# Minibinder mutations against a DUF3343 domain-containing protein

The target was a DUF3343 domain-containing protein from a Thermoanaerobacterales bacterium.

Target sequence: MNKNYPHFVITFPSVHHALKFEAVFKKVNTPVSLIPVPREISSSCGVAAKLVYIDLDMGLSVMQENGLEYDAIYKYKEPNKKPELIQNYQEEE

Its site combined a helix (V15, H16, L19, E22, K26), strand residues (L34 to P36, V47) and loops carrying S14, R39, C45 and G46. All structures and outcomes here were computed, and no affinity was measured.

Starting 84-residue binder: SEIEEALKDINEYIDYLQDEIRSNENIKESYSELQDNLNVHKRLLFKLKEEEGLDEEEREMIDYALDRVESLKEELEKKYEEQQ

A model of the two together, with the target as the first chain:
Amino acid sequence: MNKNYPHFVITFPSVHHALKFEAVFKKVNTPVSLIPVPREISSSCGVAAKLVYIDLDMGLSVMQENGLEYDAIYKYKEPNKKPELIQNYQEEE
Amino acid sequence: SEIEEALKDINEYIDYLQDEIRSNENIKESYSELQDNLNVHKRLLFKLKEEEGLDEEEREMIDYALDRVESLKEELEKKYEEQQ
Repeated sequence: MNKNYPHFVITFPSVHHALKFEAVFKKVNTPVSLIPVPREISSSCGVAAKLVYIDLDMGLSVMQENGLEYDAIYKYKEPNKKPELIQNYQEEE
Repeated sequence: SEIEEALKDINEYIDYLQDEIRSNENIKESYSELQDNLNVHKRLLFKLKEEEGLDEEEREMIDYALDRVESLKEELEKKYEEQQ
């Protein structure tokens, strides 16, 4: 499988959250795969989601519309560079 | 290699799951999450096994990890049944 940059890695509070996330994004025909959490990322569970070729604003809209919770979103811009923390999940009041 | 790094990450988390299953006094509350976690890690291992260019050692490491996951799934089921 070809590595593509940039891509996003999303972390979750539990594997159940990751499975729900995967199901929703598959339903909207967005390339998603579950991966082991990379060592440089801190996570509450050992599974993360990788999204390639996605507009972040579109992805965030899908998450919000479907009530998807997550811990954090990281962006991998280039090989051999540290990922950038984009945002942490914020519950709405 | 990427395969060896992924296997190291998976094996470390399998170690965590093993400790959770064996030490958890109220497995019923964690059962669904533990089961899902084991199944997802099984999926990750099968995905690695589909990689082209695996050498024999890598294949053996994946198969060993798969055996560990299956054994833990059996332990989880047994412990769940004992607590009903």

Binder helix 1 placed D9 and E12 against target R39, I10 on P36, and Y13 on C45 and G46. Helix 2 ran across the target's helix and strands. Each variant was compared with the template, the best design up to that point. Mutations always refer to the binder.

1. The I10->K, E33->Q variant's predicted affinity for the target decreased sharply. I10 had rested on target P36, while E33, in helix 2, had touched S14 and hydrogen-bonded to the V15 backbone. The variant could not be placed reliably. Putting a charge on a nonpolar contact and removing an acceptor's charge were both plausible costs.

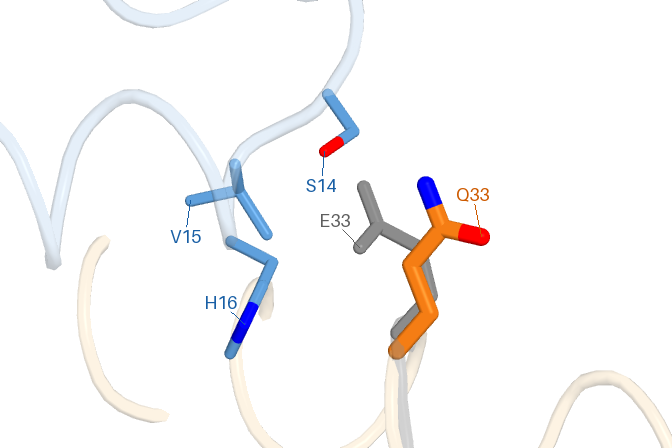
E33->Q near target S14, V15 and H16, laid onto the template's pose, with the old side chain gray, the new one orange and target residues blue. In every panel, a dashed line is a polar contact in that particular model; the description keeps to bonds found in a majority of the models.

2. Binding affinity following I10->L and E33->N was predicted to be lower, and the pose was uncertain. Leucine kept position 10 hydrophobic but changed its shape. Asparagine, shorter than glutamate and neutral, may have failed to reach the target's V15 backbone.

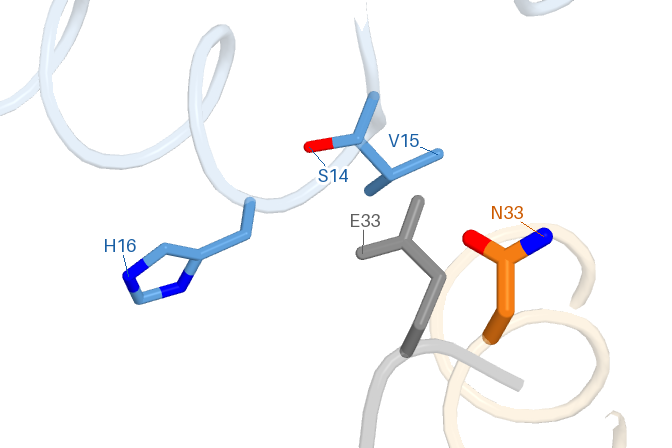
E33->N beside target S14, V15 and H16.

3. K8->A with R43->I reduced modelled target engagement, leaving no dependable pose. In helix 1, K8 had lain against the like-charged target R39. In helix 2, R43 had formed a salt bridge with E22, close to K26. Losing that bridge may have outweighed any relief from repulsion.

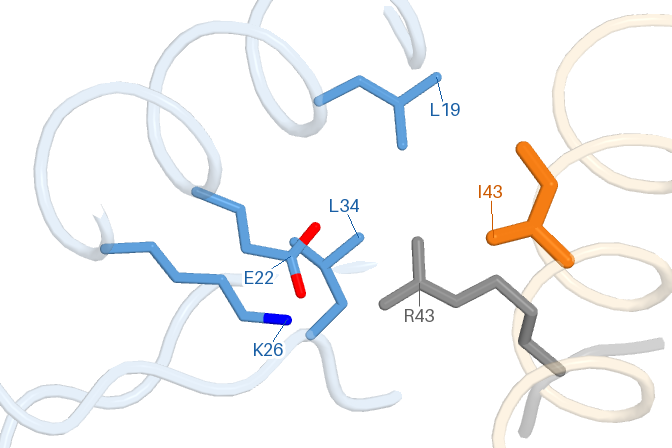
R43->I with target L19, E22, K26 and L34.

4. The V40->Y variant's predicted affinity fell steeply. V40, in the middle of helix 2, had nestled against target V15, L19 and V47. No convincing complex emerged with tyrosine, whose ring was probably too large for this hydrophobic spot.

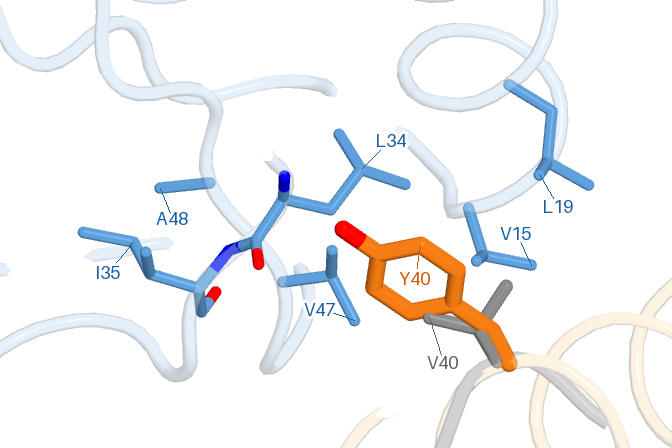
V40->Y overlaid on the template's pose, among target V15, L19, L34 and V47.

5. After E2->D, E33->R and N37->L, computed affinity was lower. E2, in helix 1, had made no lasting contact, whereas E33 and its helix 2 neighbour N37 had both met target V15. The pose became uncertain, perhaps through charge reversal at 33 or loss of the amide at 37.

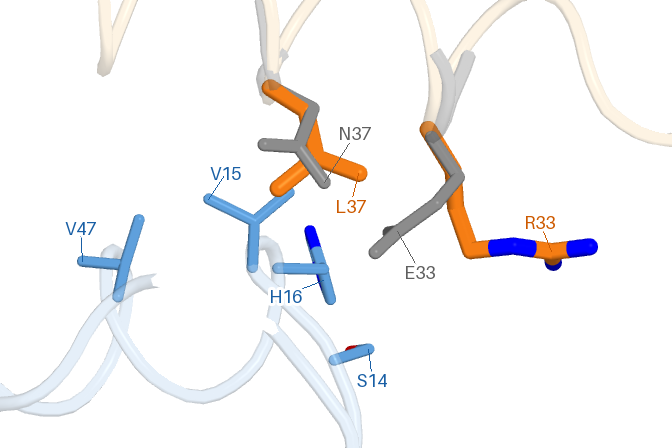
N37->L and E33->R overlaid on the template's pose, near target S14, V15, H16 and V47.

6. E33->Q, D36->I and L44->S greatly reduced predicted engagement, and the binder had no settled position. In helix 2, D36 had touched target L19, and L44 had covered L34, I35 and P36. Small, polar serine would have left that strand poorly covered, although the other mutations could also have contributed.

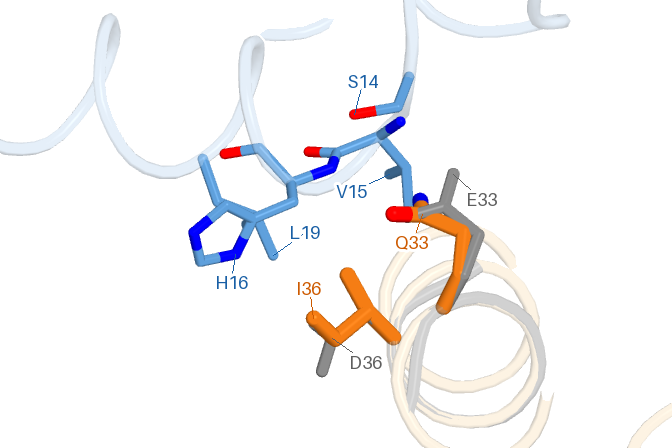
E33->Q and D36->I overlaid on the template's pose, beside target S14, V15, H16 and L19.

7. The L44->W variant's modelled affinity decreased. Leucine's packing on target L34 to P36 gave way to an unreliable pose. Tryptophan was hydrophobic too, so its bulk or shape was the likelier problem.

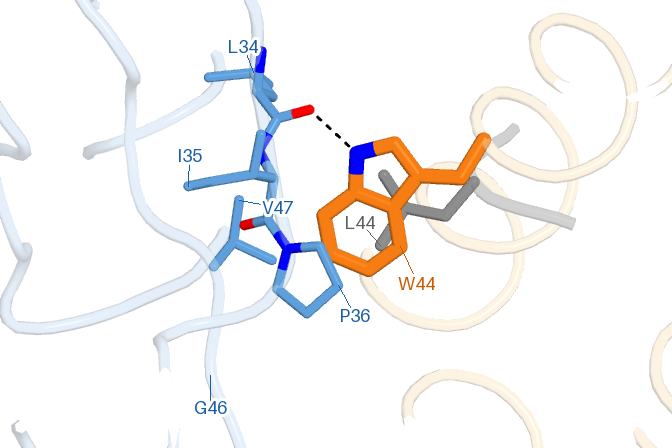
L44->W with target L34, I35, P36, G46 and V47.

8. Predicted affinity following E29->K was essentially unchanged. Neither residue at this helix 2 position made steady contact with the target, which probably explained why the charge reversal was tolerated. The starting design remained the template.

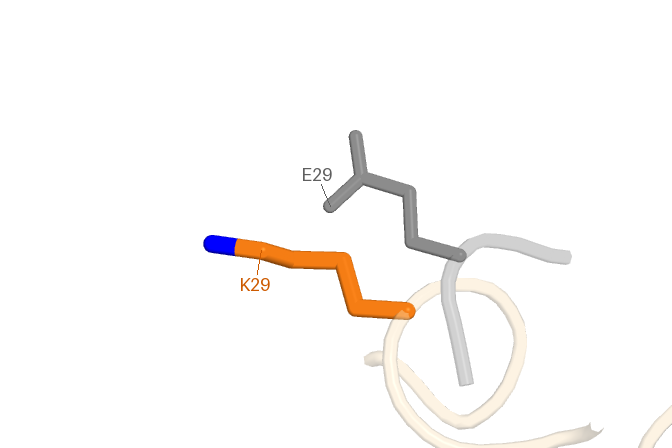
E29->K, with no target residue close enough to draw.

9. I10->M with A65->L improved computed engagement. Methionine kept the contact with target P36, where its flexible chain may have fitted better. Position 65, in helix 3, stayed off the interface, and target R39 lost both its K8 contact and its E12 salt bridge. These contacts did not clearly explain the gain. Both mutations entered the template.

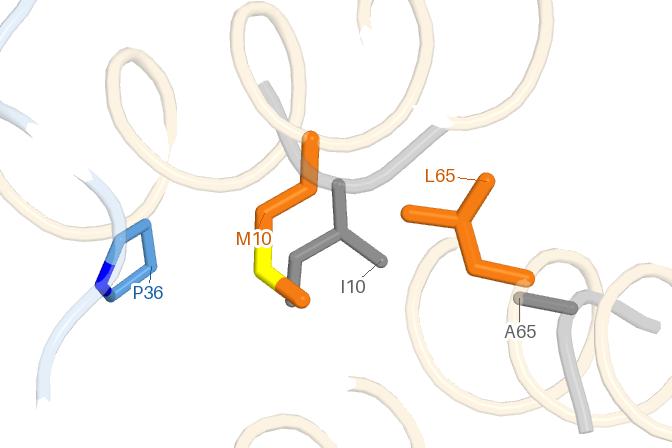
I10->M and A65->L, with target P36.

10. The E29->R, L44->I, K47->R variant's predicted affinity increased. R29 stayed clear of the target. I44 retained leucine's strand contacts and also reached target V47. Farther along helix 2, K47's hydrogen bond to S33 was replaced by one from R47 to the L34 backbone. The E12 bridge to R39 returned, and binder Y13 and N37 gained hydrogen bonds to the C45 backbone. Together these suggested closer seating, and all three mutations were carried forward.

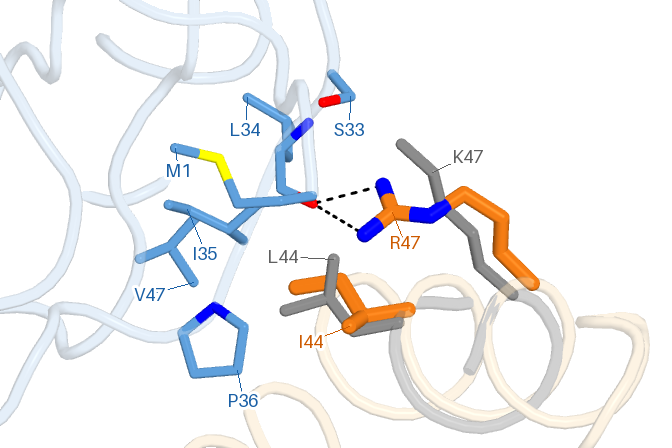
L44->I and K47->R along target S33 to P36 and V47.

11. Following D36->L and R43->K, affinity was predicted to be higher. D36 had by then only grazed target V15, but leucine lay against V15, H16 and L19, plausibly a better match for this largely nonpolar surface. K43 kept the E22 salt bridge despite nearby K26, and binder E5 gained a bridge to R39. This variant became the template.

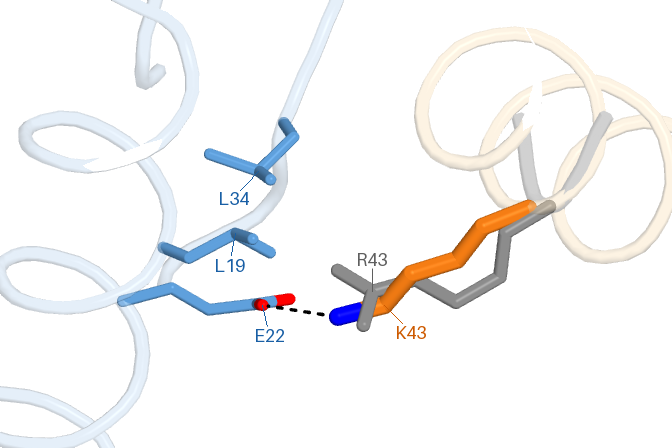
R43->K with target L19, E22 and L34.

12. V40->I sharply reduced modelled engagement. Valine had been sitting on target L19 and V47, and one extra carbon left no trustworthy pose. As with tyrosine, this pointed to a tight size limit.

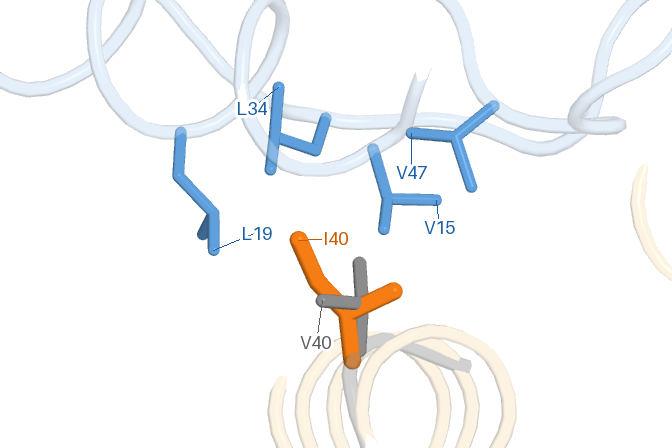
V40->I overlaid on the template's pose, among target V15, L19, L34 and V47.

13. The M10->I, L36->D, R47->K variant's predicted affinity dropped greatly. These reversions replaced the residues packing on target P36, covering V15, H16 and L19, and bonding to the L34 backbone. The pose became uncertain, and their separate costs could not be resolved.

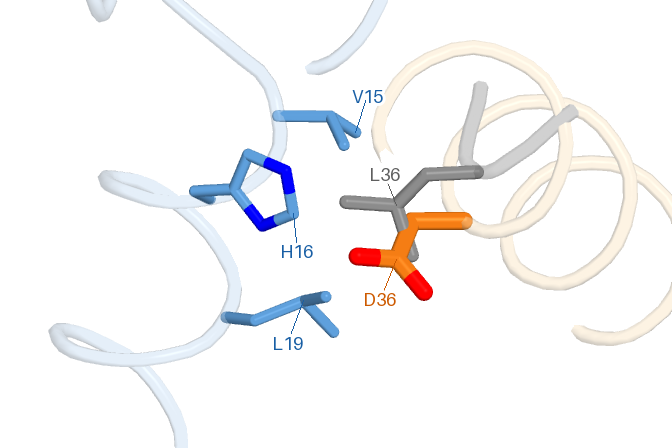
L36->D facing target V15, H16 and L19.

14. With D9->T and R47->K, computed affinity was much lower. D9 had packed against target P38 and R39, holding R39 by a salt bridge and a backbone hydrogen bond. Neutral threonine merely brushed V37 and R39. K47 lost the L34 bond and scarcely reached E22. Binder E2's bridge to target K50 and N37's bond to C45 also disappeared, suggesting that both helices had loosened.

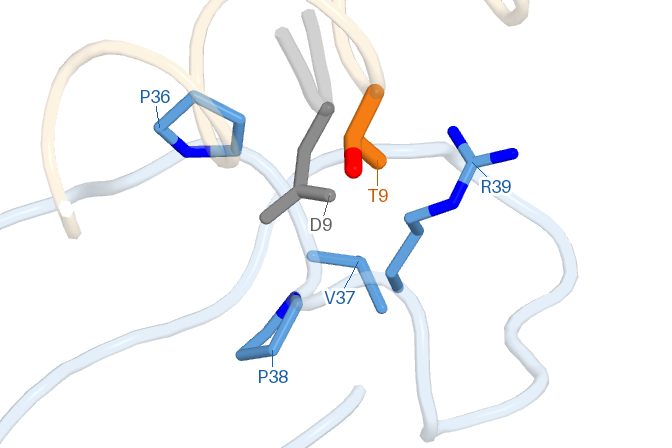
D9->T beside target P36, V37, P38 and R39.

15. L48->Y improved predicted engagement. Leucine at this helix 2 position had made no consistent contact, whereas tyrosine reached target P36. Aromatic rings often pack well against proline, which probably accounted for the gain. Y48 joined the template.

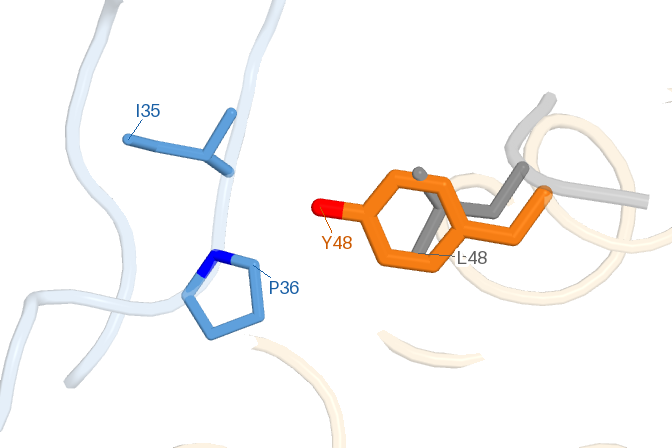
L48->Y near target I35 and P36.

16. The L36->Y variant's modelled affinity decreased steeply. Of leucine's target partners V15, H16 and L19, tyrosine kept only H16, and binder R47 lost its bond to the L34 backbone. The rigid ring apparently fitted poorly and may have shifted helix 2.

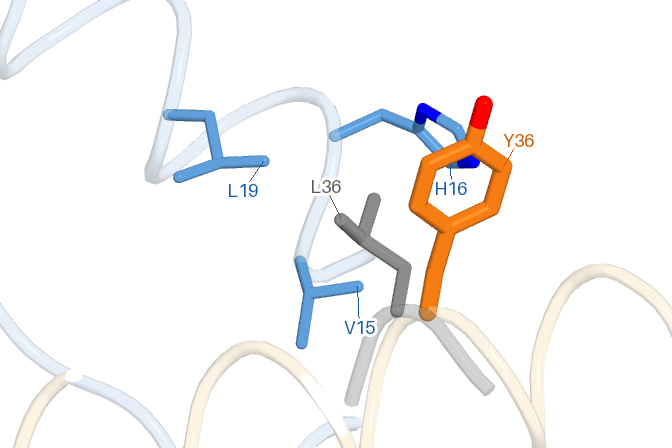
L36->Y facing target V15, H16 and L19.

17. Predicted affinity following K43->R and D67->G was about the same, so the template was retained. Arginine kept the salt bridge to target E22 without lysine's close approach to K26, and position 67, in helix 3, made no steady contact. Either basic residue seemed to serve at 43, hinting that D36->L had mattered more in variant 11.

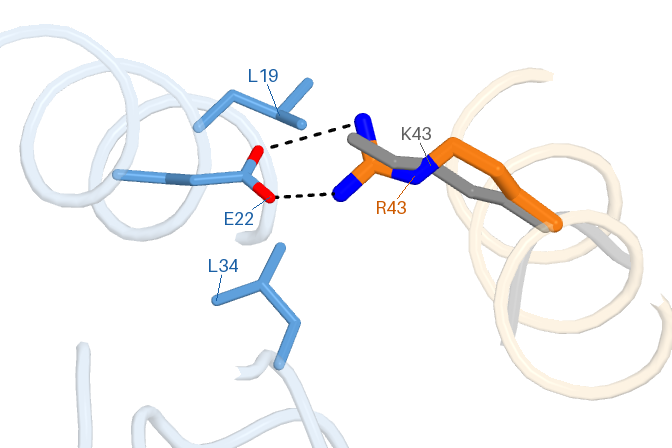
K43->R with target L19, E22 and L34.

The best design was variant 15, predicted to bind far better than the start and with a confidently modelled interface. It carried I10->M, E29->R, D36->L, R43->K, L44->I, K47->R, L48->Y and A65->L.

Final sequence: SEIEEALKDMNEYIDYLQDEIRSNENIKRSYSELQLNLNVHKKILFRYKEEEGLDEEEREMIDYLLDRVESLKEELEKKYEEQQ

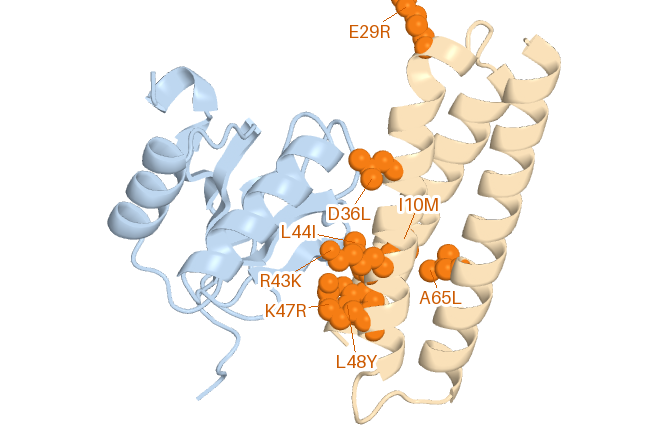
The final complex, with the target pale blue, the binder pale orange and side chains that differ from the start shown as orange spheres.

Against this target, the predictions favored a closely sized hydrophobic core on binder helix 2: leucine at 36 over target V15, H16 and L19, valine at 40 on L19 and V47, and isoleucine at 44 on L34, I35 and V47. Target P36 was best covered by methionine at 10 and tyrosine at 48.

Around that core, the favored design had acidic residues at binder positions 5, 9 and 12 for target R39 and at 2 for K50, a basic residue at 43 for E22, and arginine at 47 for the L34 backbone. Binder Y13 and N37 bonded to the target's C45 backbone, and E33 to H16. Support for most of these came from contacts or combined mutations.

The clearest things to avoid were enlarging V40 and placing tyrosine at 36 or tryptophan at 44. Variants that removed the native charge at 9, 33 or 43 also fared worse in the models, though each carried other mutations.